# Editing a minibinder against a MarR-type helix-turn-helix protein

The target is an HTH marR-type domain-containing protein, from a family known for DNA-binding regulators. Its binding site combines an arginine-rich stretch with a patch of small polar and hydrophobic residues.

Target sequence: MATEEFPDSFADVLGGVQRLIRRRLRAGMPEPRLRGAQVELLRLVMAHPGIRVSAAARELYLAGNSVSTLVNQLVKAGFLYRETDPEDRRSARLTVTPAAEARMRAWQARRGALVREQVARLSESDRAALAAAVPALRKLAENLHEEVKGI

Starting binder, 92 residues: HFTPRELRDLFAILLDNVREMVEDVAINRGEPVSRSEIKEIGVKEAKEMFPGDEKLIELFAQLVEAVLDGDYARQKELIKELDEYADEQNQQ

Computed backbone of the complex, before any changes:
């Protein structure tokens, strides 16, 4: 049992909600099953088409060959293109395939529907509290991102 | 070949994969997943990540067992073995 005191309880609850949402979404997705780390990499590449493997490793807090291993899995599965610069073969750049785009769009739509349905079942006061918290969560995410970049 | 840091990253990813798969199976069947089945899932995930590397697959299977046992000392020992294996592979 995690502590019930804020902010420790916030961290536990946030992680739990994320895991529950992800679990519900996976139950309806077709093969091959994408693992959490693979989904995170795909989302990052979709947001930054042409991202270098080294930059992706920094964003994900993984060593370069760890990301390359995930990339190899996703290329073999038909979800990523890996293109080398003819002038610098160490410079691999990543883009998503149409299959990955379709898969992630379907996943995003399902997540949106799930979240809307579950939030609608909350009391009005709980919905209002969650809505009011979004700007603070965005600020927290920005601060966490800035500390990663400072490393 | 992988550095110690890279293998630790990949093992952490594999543990997360196992947890996700066990949760999915438990939900679909409505019952807990047995210890032996969790171990089988771990071996399968490791084989996909490290095809043909029986040492890494075995180390990961042992790590899954140590995690199920809550055996922190054994987990640390296995991470040392993992680091040593990585160093041996890089010094050929």
């Amino acid at each position: 049992m995690a502590t019930e005191e804020f902010p420790d309880s916030f961290a536990d609850v946030l992680g739990g909600v994320q895991r529950l949402i992800r679990r519900r979404l996976r139950a309806g997705m077709p093969e091959p099953r994408l693992r959490g780390a693979q989904v995170e990499l795909l989302r990052l590449v979709m947001a930054h088409p042409g991202i270098r493997v080294s930059a992706a490793a920094r964003e994900l807090y993984l060593a370069g060959n760890s990301v390359s291993t995930l990339v190899n899995q996703l290329v073999k599965a038909g979800f990523l293109y890996r293109e080398t610069d003819p002038e610098d073969r160490r410079s691999a750049r990543l883009t998503v395939t149409p299959a990955a785009e379709a898969r992630m769009r379907a996943w995003q739509a399902r997540r949106g529907a799930l979240v809307r349905e579950q939030v609608a079942r909350l009391s009005e006061s709980d919905r209002a509290a969650l809505a009011a918290a979004v700007p603070a969560l965005r600020k927290l995410a920005e601060n966490l991102h800035e500390e990663v970049k400072g490393i | 070949h992988f550095t110690p840091r890279e293998l630790r990253d990949l093992f952490a990813i594999l543990l997360d994969n196992v947890r996700e798969m066990v949760e999915d199976v438990a939900i679909n069947r409505g019952e807990p997943v047995s210890r032996s089945e969790i171990k089988e899932i771990g071996v399968k995930e490791a084989k996909e990540m490290f095809p043909g590397d029986e040492k890494l697959i075995e180390l990961f299977a042992q790590l899954v067992e140590a995690v199920l046992d809550g055996d922190y000392a054994r987990q640390k020992e296995l991470i040392k073995e993992l680091d040593e294996y990585a160093d041996e592979q890089n010094q050929q």

The binder's first helix lies along the site. Its Glu6, Asp9, Leu10 and Ile13 meet the patch around target Leu62, Asn65 and Ser66, while its later turns and part of helix 2 face the arginines.

All structures and binding effects here are computed rather than measured. Each variant is made from and compared with the current lead, the best design so far.

## Variant 1: E6D

With E6D, predicted binding improves over the starting design. In helix 1, binder Glu6 rests against target Ala63 and Asn65, hydrogen-bonding to Asn65 and, through its own backbone, to Ser66. Asp6 keeps the Asn65 contacts, leaves Ala63 and now bonds to the backbone of Ser66.

The shorter side chain probably places its carboxylate better against the target's backbone. Although binder Glu20 loses its salt bridge to target Arg26, this variant becomes the current lead.

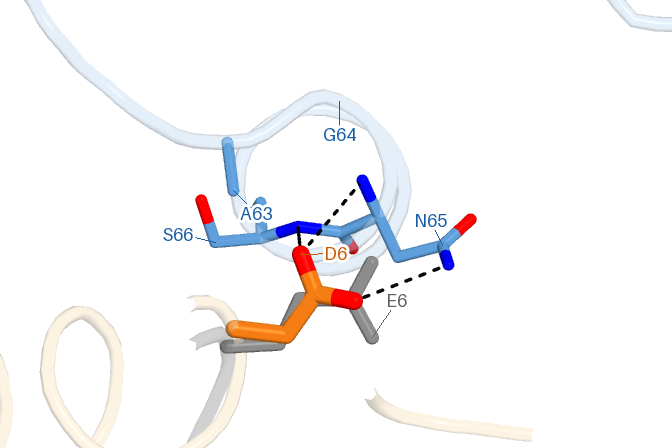
E6D beside target Ala63, Asn65 and Ser66, with the old side chain gray, the new one orange and target residues blue. These views use one predicted model apiece and draw its polar contacts as dashes; only those that persist from model to model count as bonds in the text.

## Variant 2: F2T, D9W and I13M

The binder bearing F2T, D9W and I13M is predicted to engage the target far less tightly than the current lead. In the lead, loop residue Phe2 touches target Asn65, Asp9 hydrogen-bonds to target Ser66 and the Ala63 backbone, and Ile13 nestles among target Ala37, Leu62 and Leu70.

The variant cannot be placed reliably and is dropped. Tryptophan may disrupt the hydrogen bonding, but the edits' effects cannot be separated.

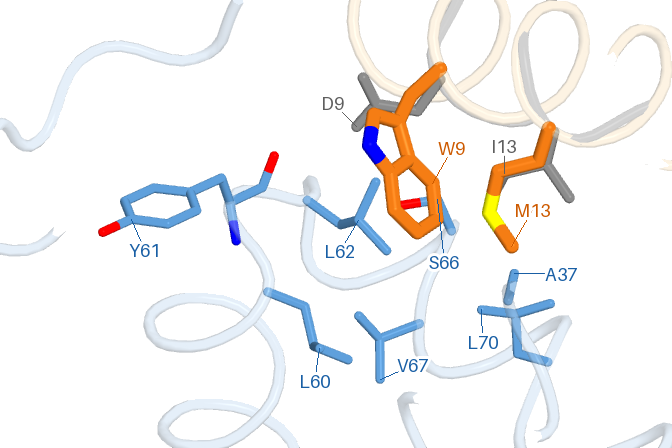
D9W and I13M laid onto the lead's pose, near target Ala37, Leu62, Ser66 and Leu70.

## Variant 3: D6M, I13E and D24F

With D6M, I13E and D24F, the modelled interaction is severely undermined, and no dependable pose emerges. Methionine cannot reproduce Asp6's side-chain hydrogen bonds, glutamate brings charge to a hydrophobic contact, and phenylalanine cannot form Asp24's salt bridges to target Arg26 and Arg33. Any of these could contribute, and none is kept.

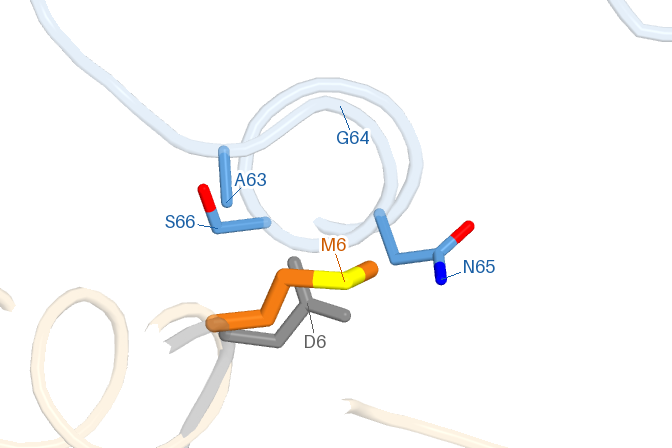
D6M laid onto the lead's pose, beside target Ala63 through Ser66.

## Variant 4: H1N

For H1N, the computed change in binding is negligible. Both histidine and asparagine at the binder's tip hydrogen-bond to target Asn65 through their own backbone, which may explain why the side chain matters little. The lead keeps His1.

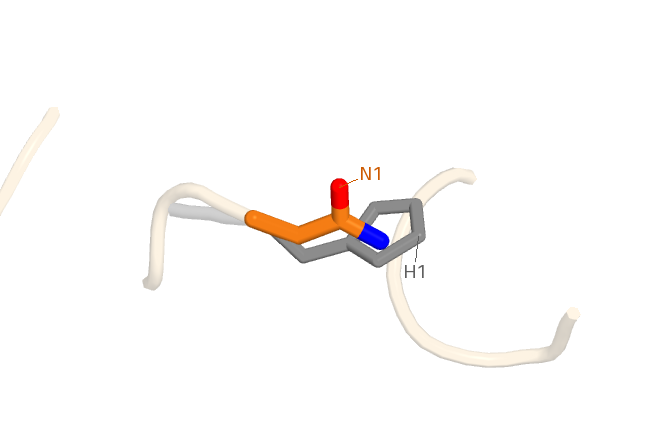
H1N, with no target residue close enough to draw.

## Variant 5: P4G and S36D

After P4G and S36D, predicted binding stays about the same. Binder positions 4 and 36, in helices 1 and 2, make no lasting target contact before or after. The bridge from binder Glu20 to target Arg26 returns without evident benefit, and the lead stands.

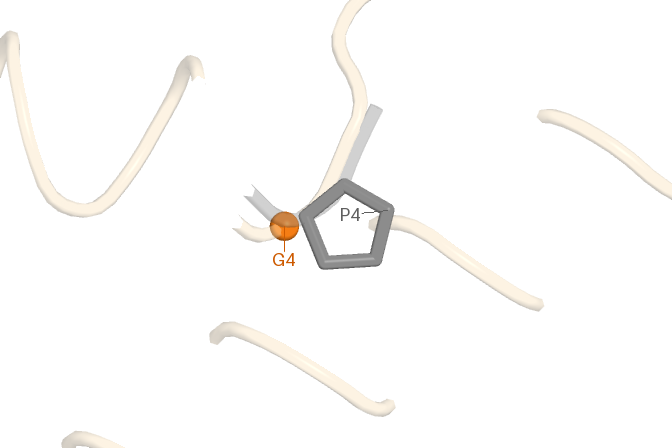
P4G, with no target residue within drawing range.

## Variant 6: R5V and D9W

The binder carrying R5V and D9W is expected to hold the target far less tightly than the current lead. Binder Arg5 lies against target Ala63, and Asp9 fits against target Leu62 and Ser66; their replacements have no trustworthy placement.

D9W's recurrence suggests that a bulky ring suits this polar contact poorly, though it is not tested alone. Both edits are discarded.

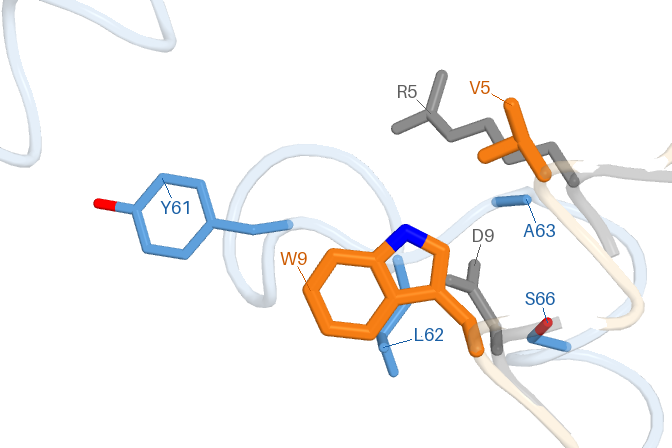
D9W and R5V near target Tyr61, Leu62, Ala63 and Ser66.

## Variant 7: E45Q

E45Q undermines the predicted interaction. Binder Glu45 reaches from helix 2 to form a salt bridge with target Arg35, whereas Gln45 makes no steady contact. The two are similar in size, so the missing charge is the likely cause. Binder Asp24 picks up a bridge to Arg35, apparently without compensating, and Glu45 stays.

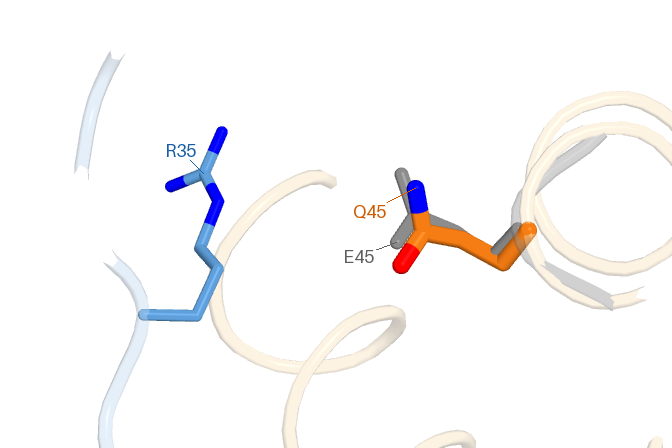
E45Q beside target Arg35.

## Variant 8: E20Q

For E20Q, the computed change is a decrease in binding. In the current lead, Glu20 in helix 1 hydrogen-bonds to the backbone of target Gly36. Gln20 keeps that bond, adds one to the Leu34 backbone and touches Arg26 and Arg35, while binder Met21 also meets Arg35.

These added contacts do not explain the decline. A negative charge among arginines is plausibly worth more, and the lead retains Glu20.

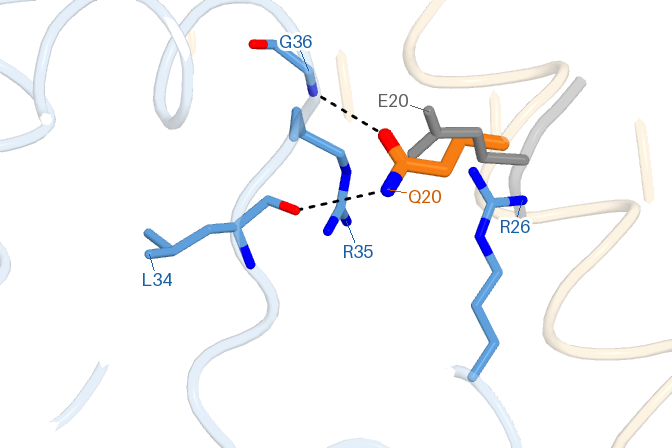
E20Q among target Arg26, Leu34, Arg35 and Gly36.

## Variant 9: L10S

With L10S, predicted binding deteriorates sharply. Binder Leu10 in helix 1 covers target Ser66 and Thr69, and with serine there the complex has no reliable arrangement. Even polar residues offer carbon surfaces for packing, and serine is probably too small and polar to use them. Leu10 stays.

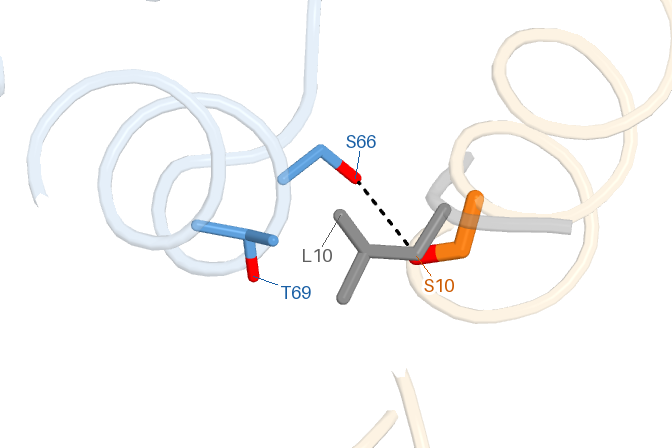
L10S opposite target Ser66 and Thr69.

## Variant 10: D9V and L10R

The binder bearing D9V and L10R is modelled as engaging far less tightly than the current lead, and its position is uncertain. Valine lacks the carboxylate that Asp9 offers target Ala63 and Ser66. Arginine puts a long, charged chain where Leu10 packs. Either could be responsible, and both are set aside.

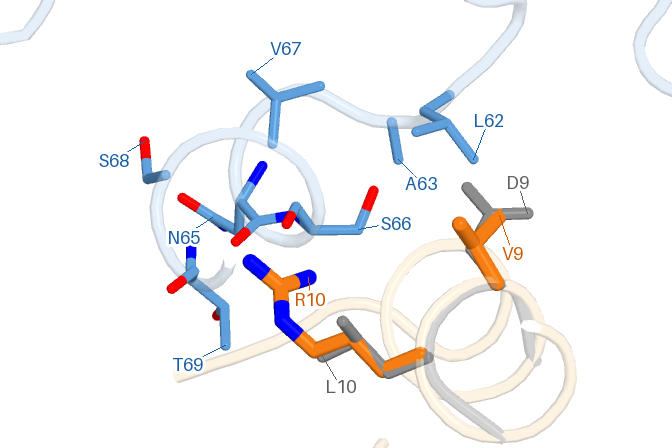
L10R and D9V laid onto the lead's pose, near target Leu62, Ala63, Ser66 and Thr69.

## Variant 11: A61G, L82A and Q91A

A61G, L82A and Q91A leave the predicted interaction essentially undisturbed. These positions in binder helices 3 and 4 have no persistent target contact in either form. Binder Asp6 gains hydrogen bonding to target Ser66, and Glu20 bridges to target Arg26, but the lead is unchanged.

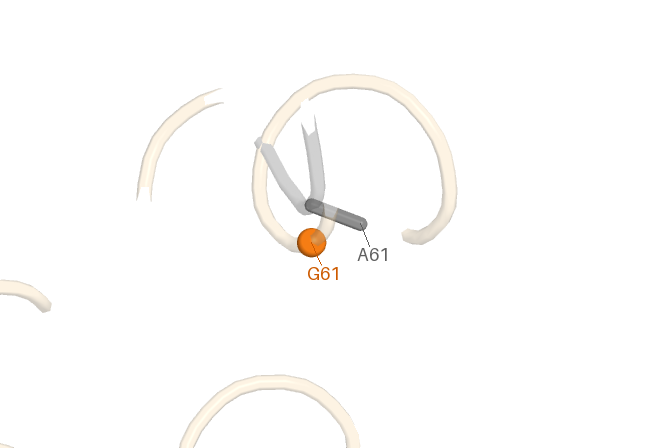
A61G, with no target residue near enough to show.

## Variant 12: L10I and N17V

For L10I and N17V, computed binding shows a large decrease. In the lead, Leu10 touches target Ser66 and Thr69, and Asn17 leans on target Arg35; the new contacts cannot be assigned reliably. Both replacements branch close to the backbone, which may alter packing or destabilize helix 1. Neither can be blamed alone, and neither is kept.

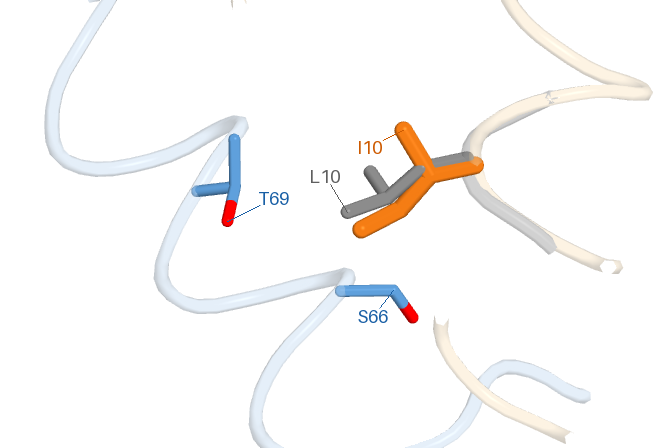
L10I laid onto the lead's pose, beside target Ser66 and Thr69.

## Variant 13: H1E, N17D and Q62D

With H1E, N17D and Q62D, predicted binding improves. Where binder Asn17 only touches target Arg35, Asp17 forms salt bridges with Arg33 and Arg35, and its backbone hydrogen-bonds to Arg33. Binder Glu1 keeps the backbone bond to target Asn65, while Asp62 in helix 3 has no steady partner.

Elsewhere, binder Glu20 regains target Arg26, Met49 settles against target Arg35, and Asp24 loses its bridge to target Arg33. N17D seems the likeliest contributor, though no variant isolates it. All three edits enter the current lead.

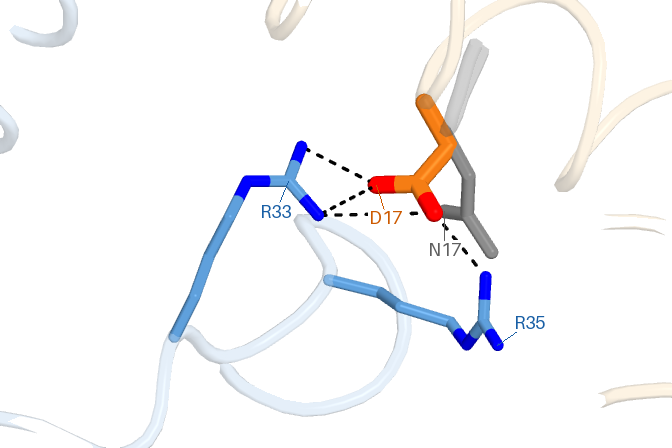
N17D with target Arg33 and Arg35.

## Variant 14: E1T and I27D

The binder bearing E1T and I27D is predicted to engage more tightly than the current lead. Thr1 preserves the backbone bond to target Asn65. Late in helix 1, Ile27's packing against target Arg23 gives way to a salt bridge from Asp27.

Binder Glu23 now also rests on Arg23, and Asp24 recovers its bridge to target Arg33 as Asp17 loses its backbone bond there. Better charge pairing is a reasonable explanation, although the edits are only tested together. Both are carried forward.

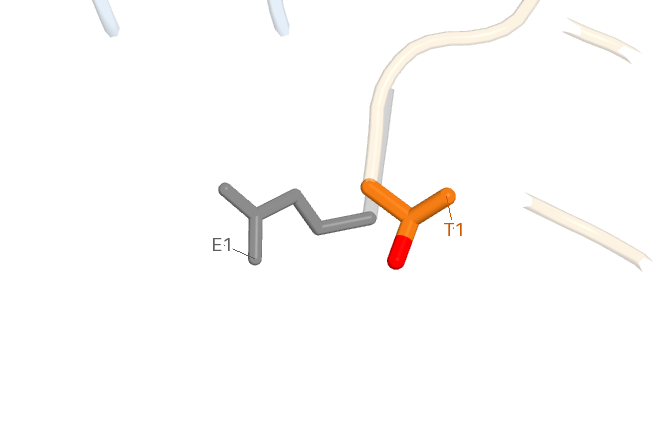
E1T, with no target residue close enough to include.

## Variant 15: D24Y

D24Y strongly undermines the modelled interaction. Binder Tyr24 still lies against target Arg26, but Asp24's salt bridges to Arg26 and Arg33 are gone. Aromatic packing appears to be a poor substitute for charge here, and the lead keeps Asp24.

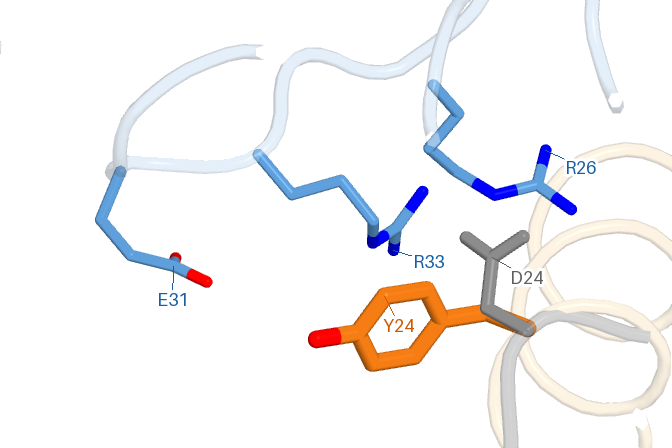
D24Y near target Arg26, Glu31 and Arg33.

## Variant 16: D17P

For D17P, the computed change is a steep fall in binding. Binder Asp17 bridges target Arg33 and Arg35, whereas Pro17 holds neither, and binder Met49 also loses Arg35. Proline removes the charge and lacks the backbone hydrogen a helix needs, so distortion may explain why contacts shift as far away as binder Asp6. The edit is rejected.

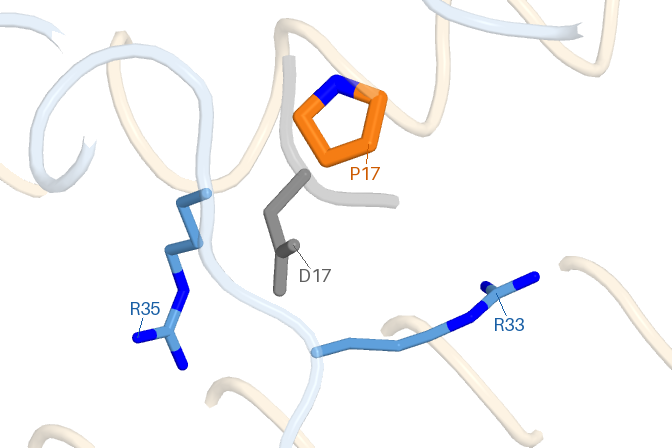
D17P beside target Arg33 and Arg35.

## The final design

Variant 14 is the best overall. It carries H1T, E6D, N17D, I27D and Q62D, has a confidently modelled interface, and is predicted to bind far better than the start.

Final sequence: TFTPRDLRDLFAILLDDVREMVEDVADNRGEPVSRSEIKEIGVKEAKEMFPGDEKLIELFADLVEAVLDGDYARQKELIKELDEYADEQNQQ

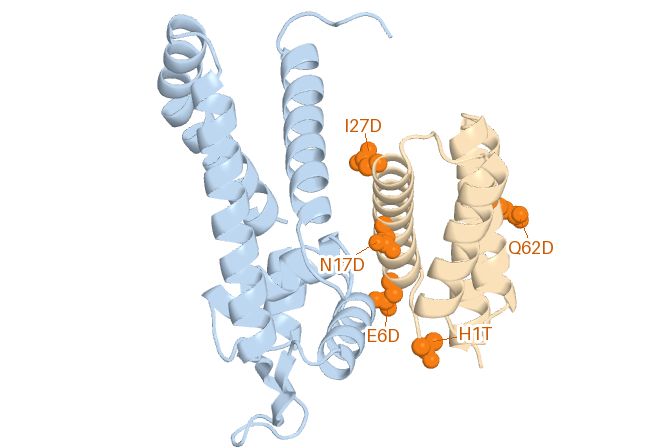
The final complex, with the target pale blue, the binder pale orange and side chains that differ from the start as orange spheres.

## What this target wants from a binder

The predictions favor an acidic face opposite the target's arginines. Binder Asp17, Glu20, Glu23, Asp24 and Asp27 collectively meet target Arg22, Arg23, Arg26, Arg33 and Arg35, while binder Glu45 and Glu48 reach Arg35 from helix 2.

Earlier in helix 1, they favor short hydrogen-bond acceptors, Asp6 and Asp9, followed by hydrophobic Leu10 and Ile13. The evidence for positions 9 and 13 is less direct, coming from contacts and combined edits. Position 1 tolerates several side chains, and variants edited only outside the interface change little.

The predictions argue against removing the charge at binder positions 20, 24 or 45, putting a small polar residue at 10 or proline at 17, and probably against bulky or nonpolar residues at 9.